Biochemist: The target is a SUKH-3 immunity protein from a Streptomyces toxin-antitoxin system: MTTAEHLDTIDRLRAKEFPPEPVRTGGDSSGPGFHLVQLARTQDFWDDDGTGRIEAADQIGAEYGALAQAVTDRWGEPQVFGLGSLRDRGFDGEEIPQPWGEIGDSTDHVHLWRVGARWLVAYVAQWSGEDPYRLMAGVTVTDPP

The starting design is a 94-residue minibinder: SKIVRKALDNLKKFLENKKKQALRAVKNNGLDEEELEERLEEIEETVEEVLEEVAEELEAEGIPPENSIKALRRVANIMIFFYRDEVEEEIEKQ

Structure prediction before any mutation:
């Protein structure tokens, strides 16, 4: 999919009603006040000799950079928000509001754009060391804590 | 806490390894939907045993376990979801 198609997906998310309860389908996750969608993914790396992983990381990073620029051009300057301390707080017993708990489970930082009363988010997720990289986008009403 | 961080690392490794084993078994004609369900039941039992042990360790240290266990369970459930989704997809390719 192209960056233009990713922006179309984000526009649809901005208009979509939030479900009253958590729903997970494929690479997508939604719930009260948020939608997270998988825009793209790489292959997994469980048989990789290191070469495929490097190339996949470069490719998904380029797609992420292009997406971040396109969102910036349309909705303004982002913040880059680190999730390390939030993730530590959550696992140490602090209740972290969704979707921030789930986002922090899969990545170390996000791009954030404030658009009206909502946040647009973009990030690259990886759930474990051999798992695919996943280009993610989302919308949420919940401030990062 | 070191207890929760260690548990998280161990759970992620456990689940990743189980997924690799299942995907390999599908490709070698050794796994079907019935066996997938059996493997998932065993995985879910193991995850719950680990979470109970972590809760006991946290309680022994005077740390309320509820939110830490909820966070660990969230990660495990998401990874189990991906396990099922990816293994089912591979089964359909065969």
């Amino acid at each position: 999919m192209t960056t233009a198609e990713h922006l179309d997906t984000i526009d649809r998310l901005r208009a979509k009603e939030f479900p009253p309860e958590p729903v997970r389908t494929g690479g997508d996750s939604s719930g009260p006040g948020f939608h997270l969608v998988q825009l793209a993914r790489t292959q997994d790396f469980w048989d990789d000799d290191g070469t495929g992983r490097i190339e996949a990381a470069d490719q998904i990073g380029a797609e992420y950079g292009a997406l971040a620029q396109a969102v910036t051009d349309r909705w303004g300057e982002p913040q880059v928000f680190g999730l390390g301390s939030l993730r530590d707080r959550g696992f140490d017993g602090e209740e972290i509001p969704q979707p921030w708990g789930e986002i922090g489970d899969s990545t170390d930082h996000v791009h954030l754009w404030r658009v009206g009363a909502r946040w647009l988010v973009a990030y690259v997720a990886q759930w474990s060391g051999e798992d695919p990289y996943r280009l993610m986008a989302g919308v949420t009403v919940t401030d990062p804590p | 806490s070191k207890i929760v961080r260690k548990a998280l690392d161990n759970l992620k490794k456990f689940l990743e390894n189980k997924k690799k084993q299942a995907l390999r078994a599908v490709k070698n004609n050794g796994l079907d939907e019935e066996e997938l369900e059996e493997r998932l039941e065993e995985i879910e039992e193991t995850v719950e045993e680990v979470l109970e042990e972590v809760a006991e360790e946290l309680e022994a240290e005077g740390i309320p376990p509820e939110n830490s266990i909820k966070a660990l369970r969230r990660v495990a459930n998401i990874m189990i979801f991906f396990y099922r989704d990816e293994v089912e997809e591979e089964i359909e390719k065969q």

What does the site look like?

Structural biologist: The target presents aromatic F91, W46 and W127 among acidic residues such as D88, D105, E130 and D131, with R24 and R134 on strands. The binder meets them mainly with helices 1 and 3. All structures and binding effects here are computed predictions, not measurements.

Biochemist: Each mutant is compared with the parent sequence, the best design so far. What's F81S, in binder helix 3, likely to do to binding?

Structural biologist: Likely nothing, so the parent stays. The ring lies against the target's R24, T25 and G26, while serine only grazes R24. That ring appears dispensable.

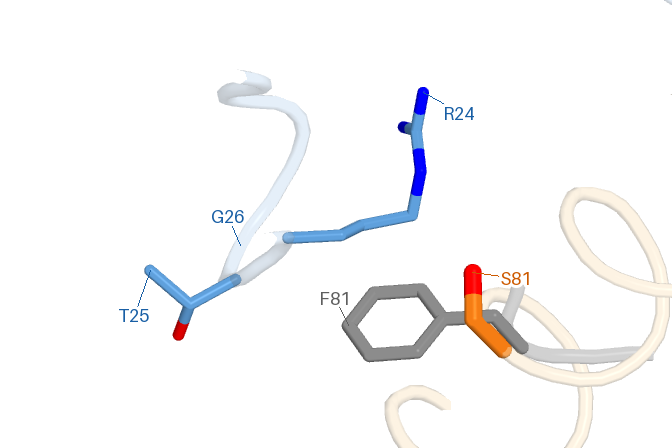
F81S beside target R24, T25 and G26, with the old side chain gray, the new one orange and target residues blue. Here and below, any dashes link polar atoms that lie close in one sampled model; a bond that most other predictions lack is treated as absent in the text.

Biochemist: Does R74N, in helix 3, weaken the interaction?

Structural biologist: No, it is predicted to be essentially unaffected. Asparagine gives up contact with target G101 and a salt bridge to D105. New contacts elsewhere, including a bridge from binder E86 to target R41, may compensate. The swap is dropped.

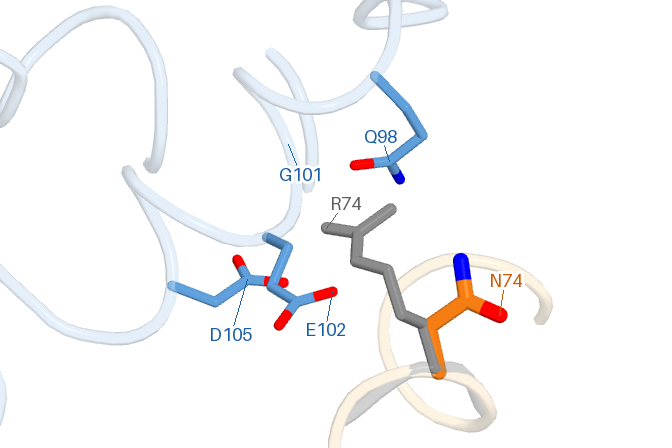
R74N with target Q98, G101, E102 and D105.

Biochemist: How do R5M and L8R, in helix 1, alter recognition of the target?

Structural biologist: Predicted recognition is unchanged, and neither is kept. Position 5 trades its salt bridge with target D88 for contact with F91. Arginine 8 still touches F91, as leucine does, but nears the target's like-charged R87. Gains and losses may cancel.

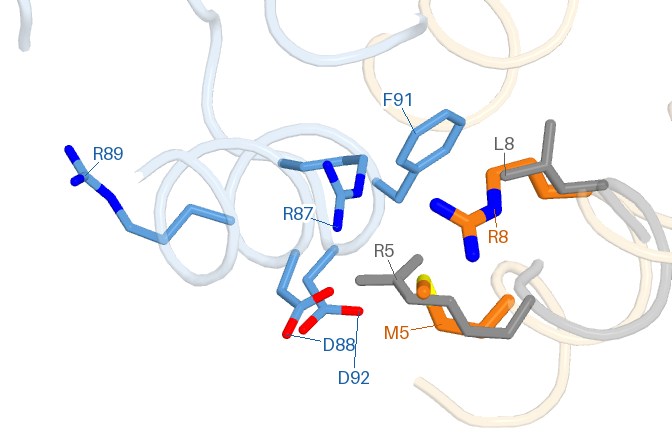
R5M and L8R with target R87, D88, F91 and D92.

Biochemist: Does F82Y, in helix 3, improve complementarity?

Structural biologist: No, modelled binding is unchanged. Either ring rests against target W127 and R134, and the added hydroxyl finds no partner on the target. Phenylalanine stays.

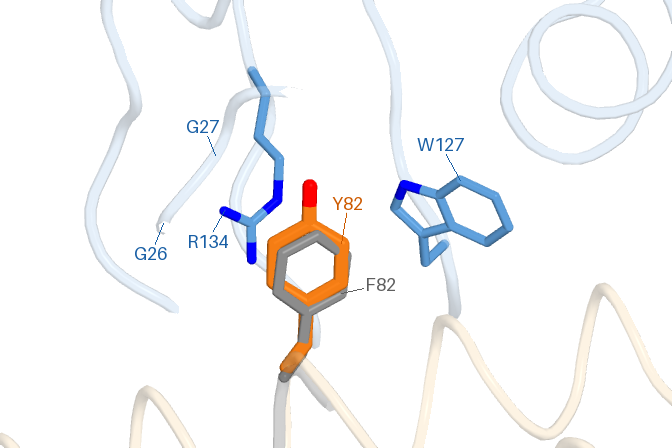
F82Y with target W127 and R134.

Biochemist: Does the binder bind better with E16I in helix 1 and N67S in helix 3?

Structural biologist: No, it is predicted to bind worse, so both are discarded. Isoleucine cannot make glutamate's hydrogen bonds to target S128 and the E130 backbone. Serine keeps asparagine's bond to the G93 backbone and adds one to E95, but nearby binder L72 loses target F91. Either swap could be responsible.

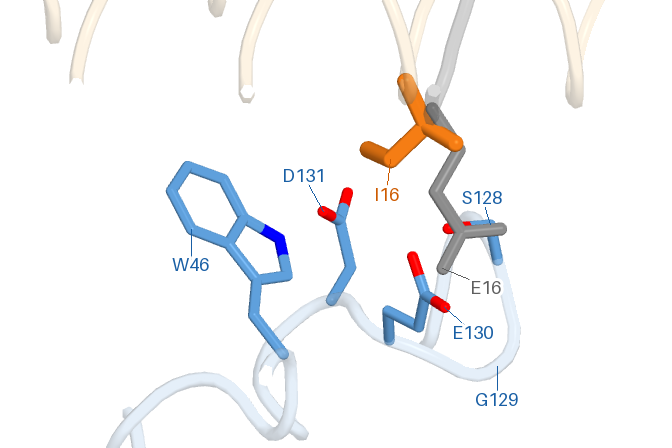
E16I with target W46, S128, E130 and D131.

Biochemist: Do V4L in helix 1 and L72K in helix 3 favour binding or disfavour it?

Structural biologist: They disfavour it in the prediction, and the parent stands. Both original side chains nestle against target F91, and both replacements merely brush it. Loosening the nonpolar cover around that ring is a plausible cause.

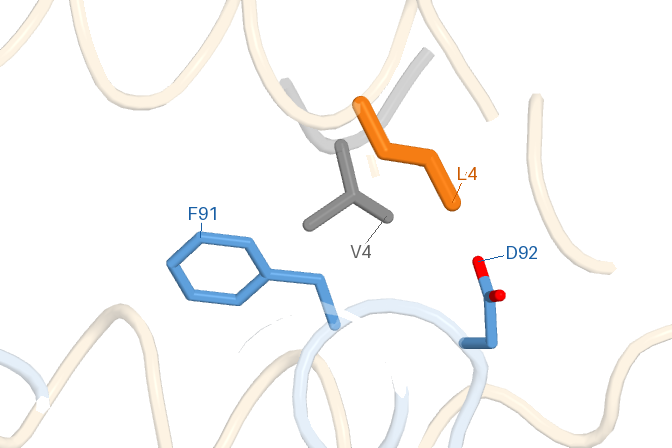
V4L with target F91 and D92.

Biochemist: What are R5F in helix 1 and V75N in helix 3 likely to do?

Structural biologist: Likely diminish binding, so neither stays. Phenylalanine touches target D88 and F91 but cannot form arginine's salt bridge. Asparagine hydrogen-bonds to D105 while losing valine's contact with F91. A polar group may suit that spot poorly, though the pairing prevents assigning blame.

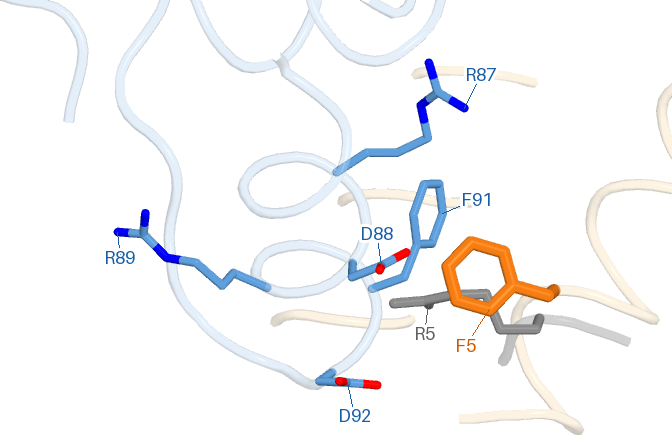
R5F with target R87, D88, F91 and D92.

Biochemist: Does F81M, back in helix 3, weaken the interaction?

Structural biologist: Yes, the predicted interaction weakens, and the swap is dropped. Methionine keeps target R24 but loses T25 and G26. Serine loses even more without penalty, so these contacts don't explain the result.

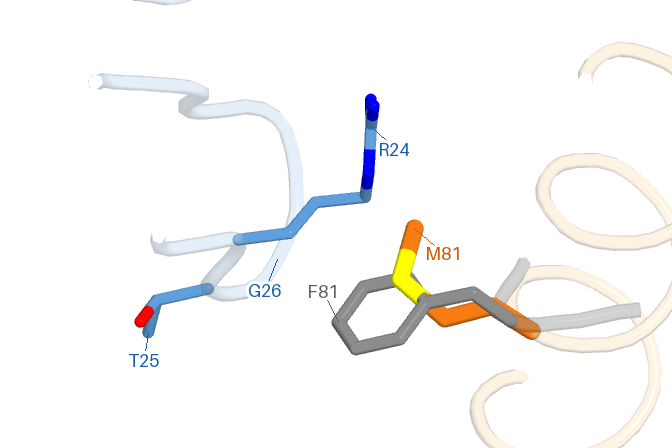
F81M with target R24, T25 and G26.

Biochemist: How do R5K in helix 1 and M79K in helix 3 alter recognition?

Structural biologist: Predicted recognition worsens sharply, and both are discarded. Lysine 5 keeps the charge but loses target D88 and finds no stable partner. Methionine 79 only skims target W127 and S128, whereas lysine bonds to S128 and pairs with D131. Those gains may not repay the cost of taking a charge out of water, or the loss at position 5 may dominate.

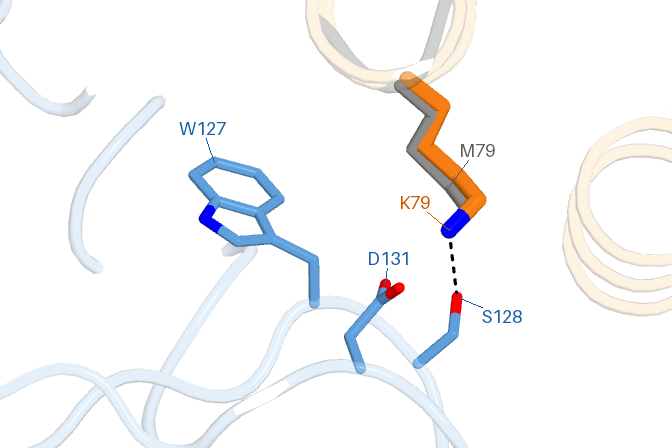
M79K with target W127, S128 and D131.

Biochemist: Do R5N in helix 1 and F82S in helix 3 improve complementarity?

Structural biologist: No, computed binding is far worse, so the parent remains. Asparagine 5 loses its hold on target D88. Serine 82 hydrogen-bonds to target R134 but gives up the ring's contact with W127. Position 5 again loses its grip, which is suggestive, but uncovering the tryptophan could matter as much.

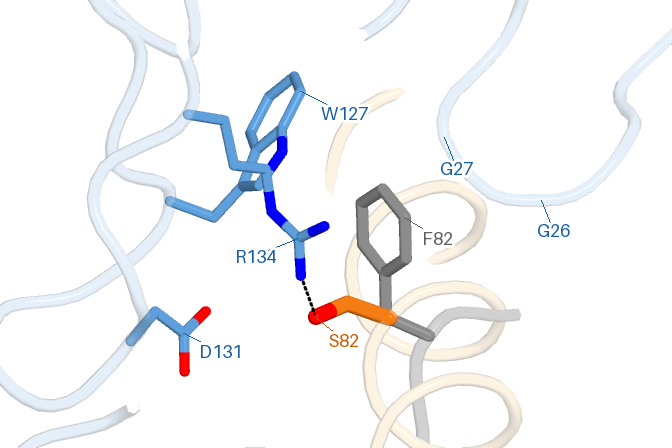
F82S with target W127, D131 and R134.

Biochemist: Does the binder bind better with A71L, in helix 3?

Structural biologist: Yes, predicted binding is better, and this mutant becomes the parent sequence. Alanine touches only target F91, while leucine also reaches G90. Glycine has no side chain, so leucine plausibly fills the space beside it. The gain comes despite binder S68 losing its hydrogen bonds to the target backbone and L72 losing F91.

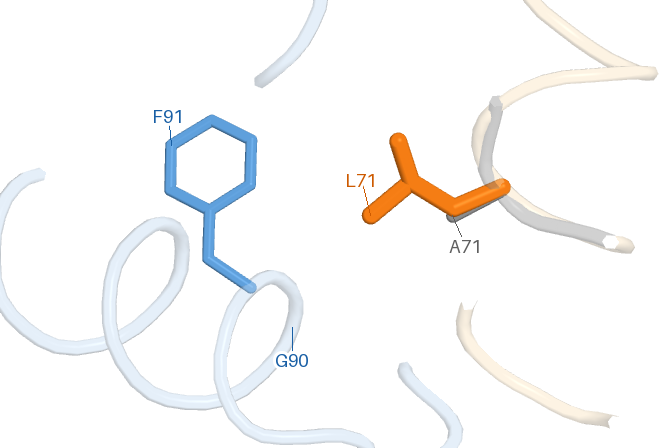
A71L with target G90 and F91.

Biochemist: On that parent, does I78V in helix 3 favour binding or disfavour it?

Structural biologist: Neither, the prediction suggests. The shorter valine loses target E102 but keeps R24 and W127, which seems sufficient. Isoleucine stays.

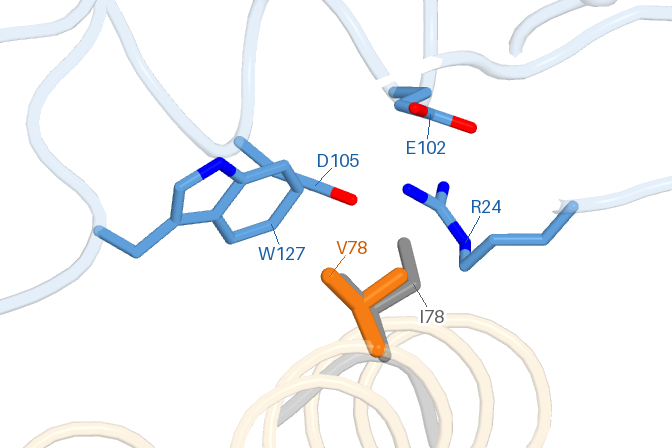
I78V with target R24, E102, D105 and W127.

Biochemist: What are K19Y and R24K, both in binder helix 1, likely to do?

Structural biologist: Likely nothing, and neither is kept. Tyrosine preserves lysine's contact with target W46 but forfeits the salt bridge to D131. The binder's R24 only grazes target D47 in this parent, so lysine loses little by making no lasting contact.

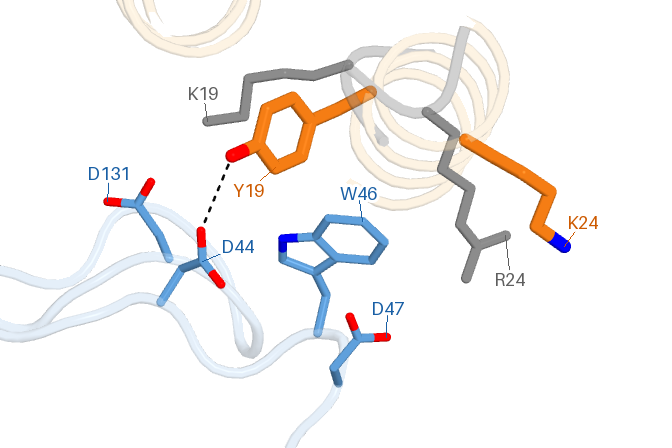
Binder swaps K19Y and R24K with target W46, D47 and D131.

Biochemist: Do S68R and F81Y, in helix 3, weaken the interaction?

Structural biologist: No, the modelled interaction is essentially unaffected. Arginine turns serine's faint contact into hydrogen bonds with the target backbone at F91 and D92. Tyrosine keeps target R24, loses T25 and bonds to the G26 backbone. Such bonds may simply replace those with water, and the parent stays.

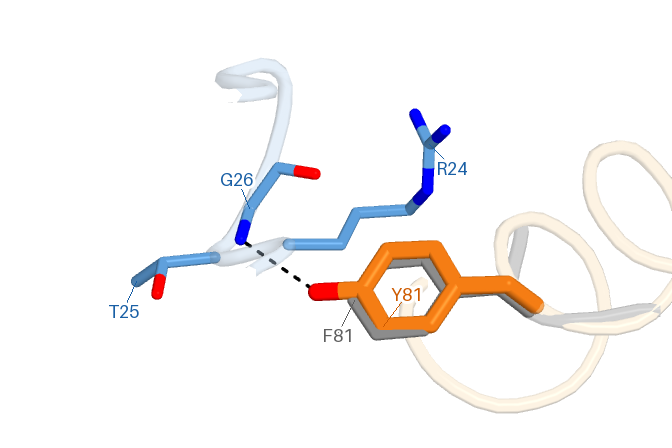
F81Y with target R24, T25 and G26.

Biochemist: How does L8M, in helix 1, alter recognition?

Structural biologist: It is unchanged in the prediction. Both nonpolar side chains lean on target F91, although binder L71 slips off G90 in the mutant. Leucine is retained.

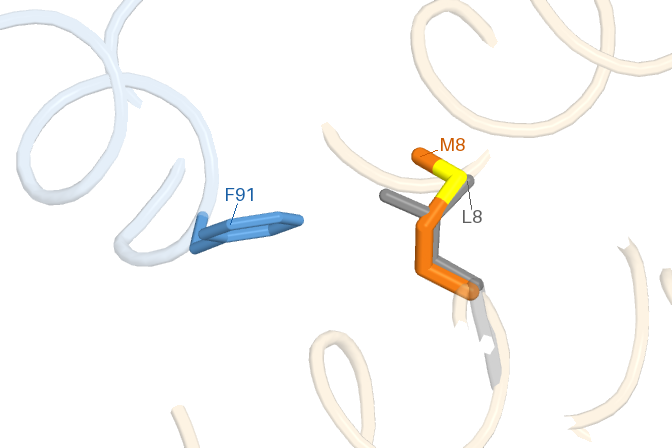
L8M with target F91.

Biochemist: Does E16I alone, in helix 1, improve complementarity?

Structural biologist: No, predicted binding is unchanged, so glutamate stays. Isoleucine exchanges the hydrogen bonds for contact with target W46, S128 and D131, and removes a negative charge near E130 and D131. These effects may balance. That casts suspicion on N67S in the earlier pair, although the parent differs.

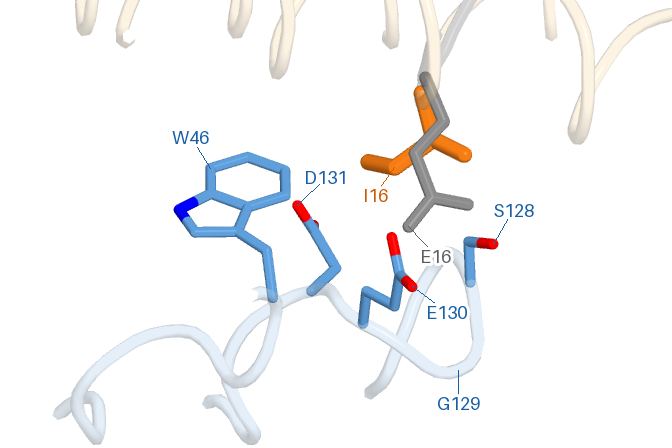
E16I with target W46, S128, E130 and D131.

Biochemist: Does the binder bind better with K20R, in helix 1?

Structural biologist: No, it is expected to bind about the same, and the swap is dropped. Arginine keeps lysine's contact with target W46 and adds a salt bridge to E130. Meanwhile binder E86 nears the target's acidic D44 and D131, possibly offsetting any gain.

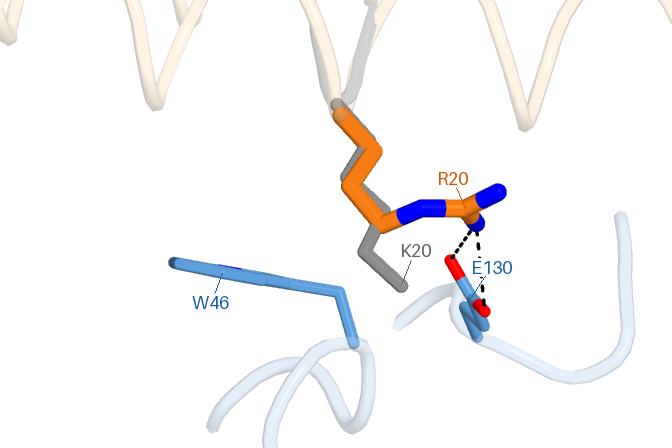
K20R with target W46 and E130.

Biochemist: Do L23F in helix 1 and F82L in helix 3 favour binding or disfavour it?

Structural biologist: They favour it in the prediction, and both enter the parent sequence. Phenylalanine 23 meets target W46 as leucine does, perhaps with a broader face. Leucine 82 lets go of target R134 but keeps W127, which binder M79 now also presses against. The fit around the tryptophans may be better, but neither swap can be credited alone.

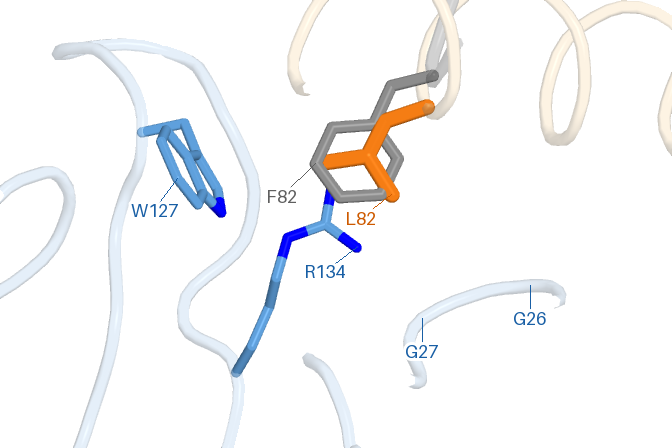
F82L with target W127 and R134.

Biochemist: What's K19P, in helix 1, likely to do?

Structural biologist: Likely diminish binding, so lysine stays. Proline still touches target W46 but loses the D131 salt bridge. The tyrosine mutant tolerates that loss, so the likelier cause is proline straining the helix, since it cannot donate a backbone hydrogen bond.

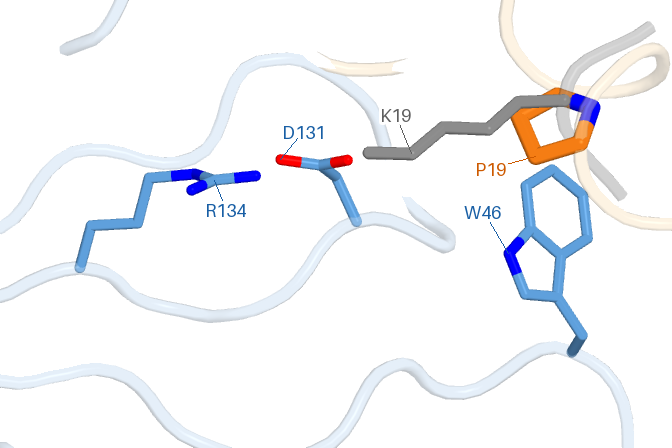
K19P with target W46, D131 and R134.

Biochemist: Which design is best overall?

Structural biologist: The one carrying L23F, A71L and F82L, with a confidently modelled interface and far better predicted binding than the start: SKIVRKALDNLKKFLENKKKQAFRAVKNNGLDEEELEERLEEIEETVEEVLEEVAEELEAEGIPPENSIKLLRRVANIMIFLYRDEVEEEIEKQ

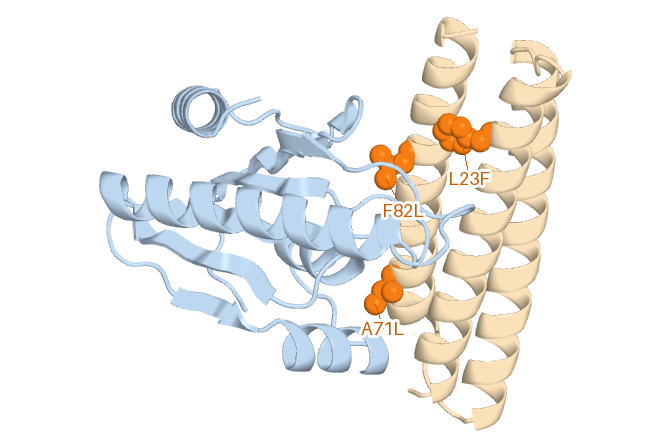
The final complex, with the target pale blue, the binder pale orange and side chains differing from the start as orange spheres.

Biochemist: So what does this target want from a binder?

Structural biologist: The predictions favour nonpolar cover for its aromatic residues. Around target F91, that means binder V4 and L8, with leucine preferred to alanine at 71. Target W127 takes nonpolar side chains at binder 78, 79 and 82, and W46 takes phenylalanine at 23, with F23 and L82 supported only as a pair.

Binder position 5 seems to need a side chain that stays engaged, as arginine does with target D88. Binder positions 16 and 74 tolerate losing their polar bonds, and extra hydrogen bonds or salt bridges bring no clear predicted gain.

The predictions argue against proline at 19 and methionine at 81. Less certainly, because these swaps come in pairs, they also discourage lysine at 72 or 79 and small polar residues at 75 or 82, where the binder meets the target's rings.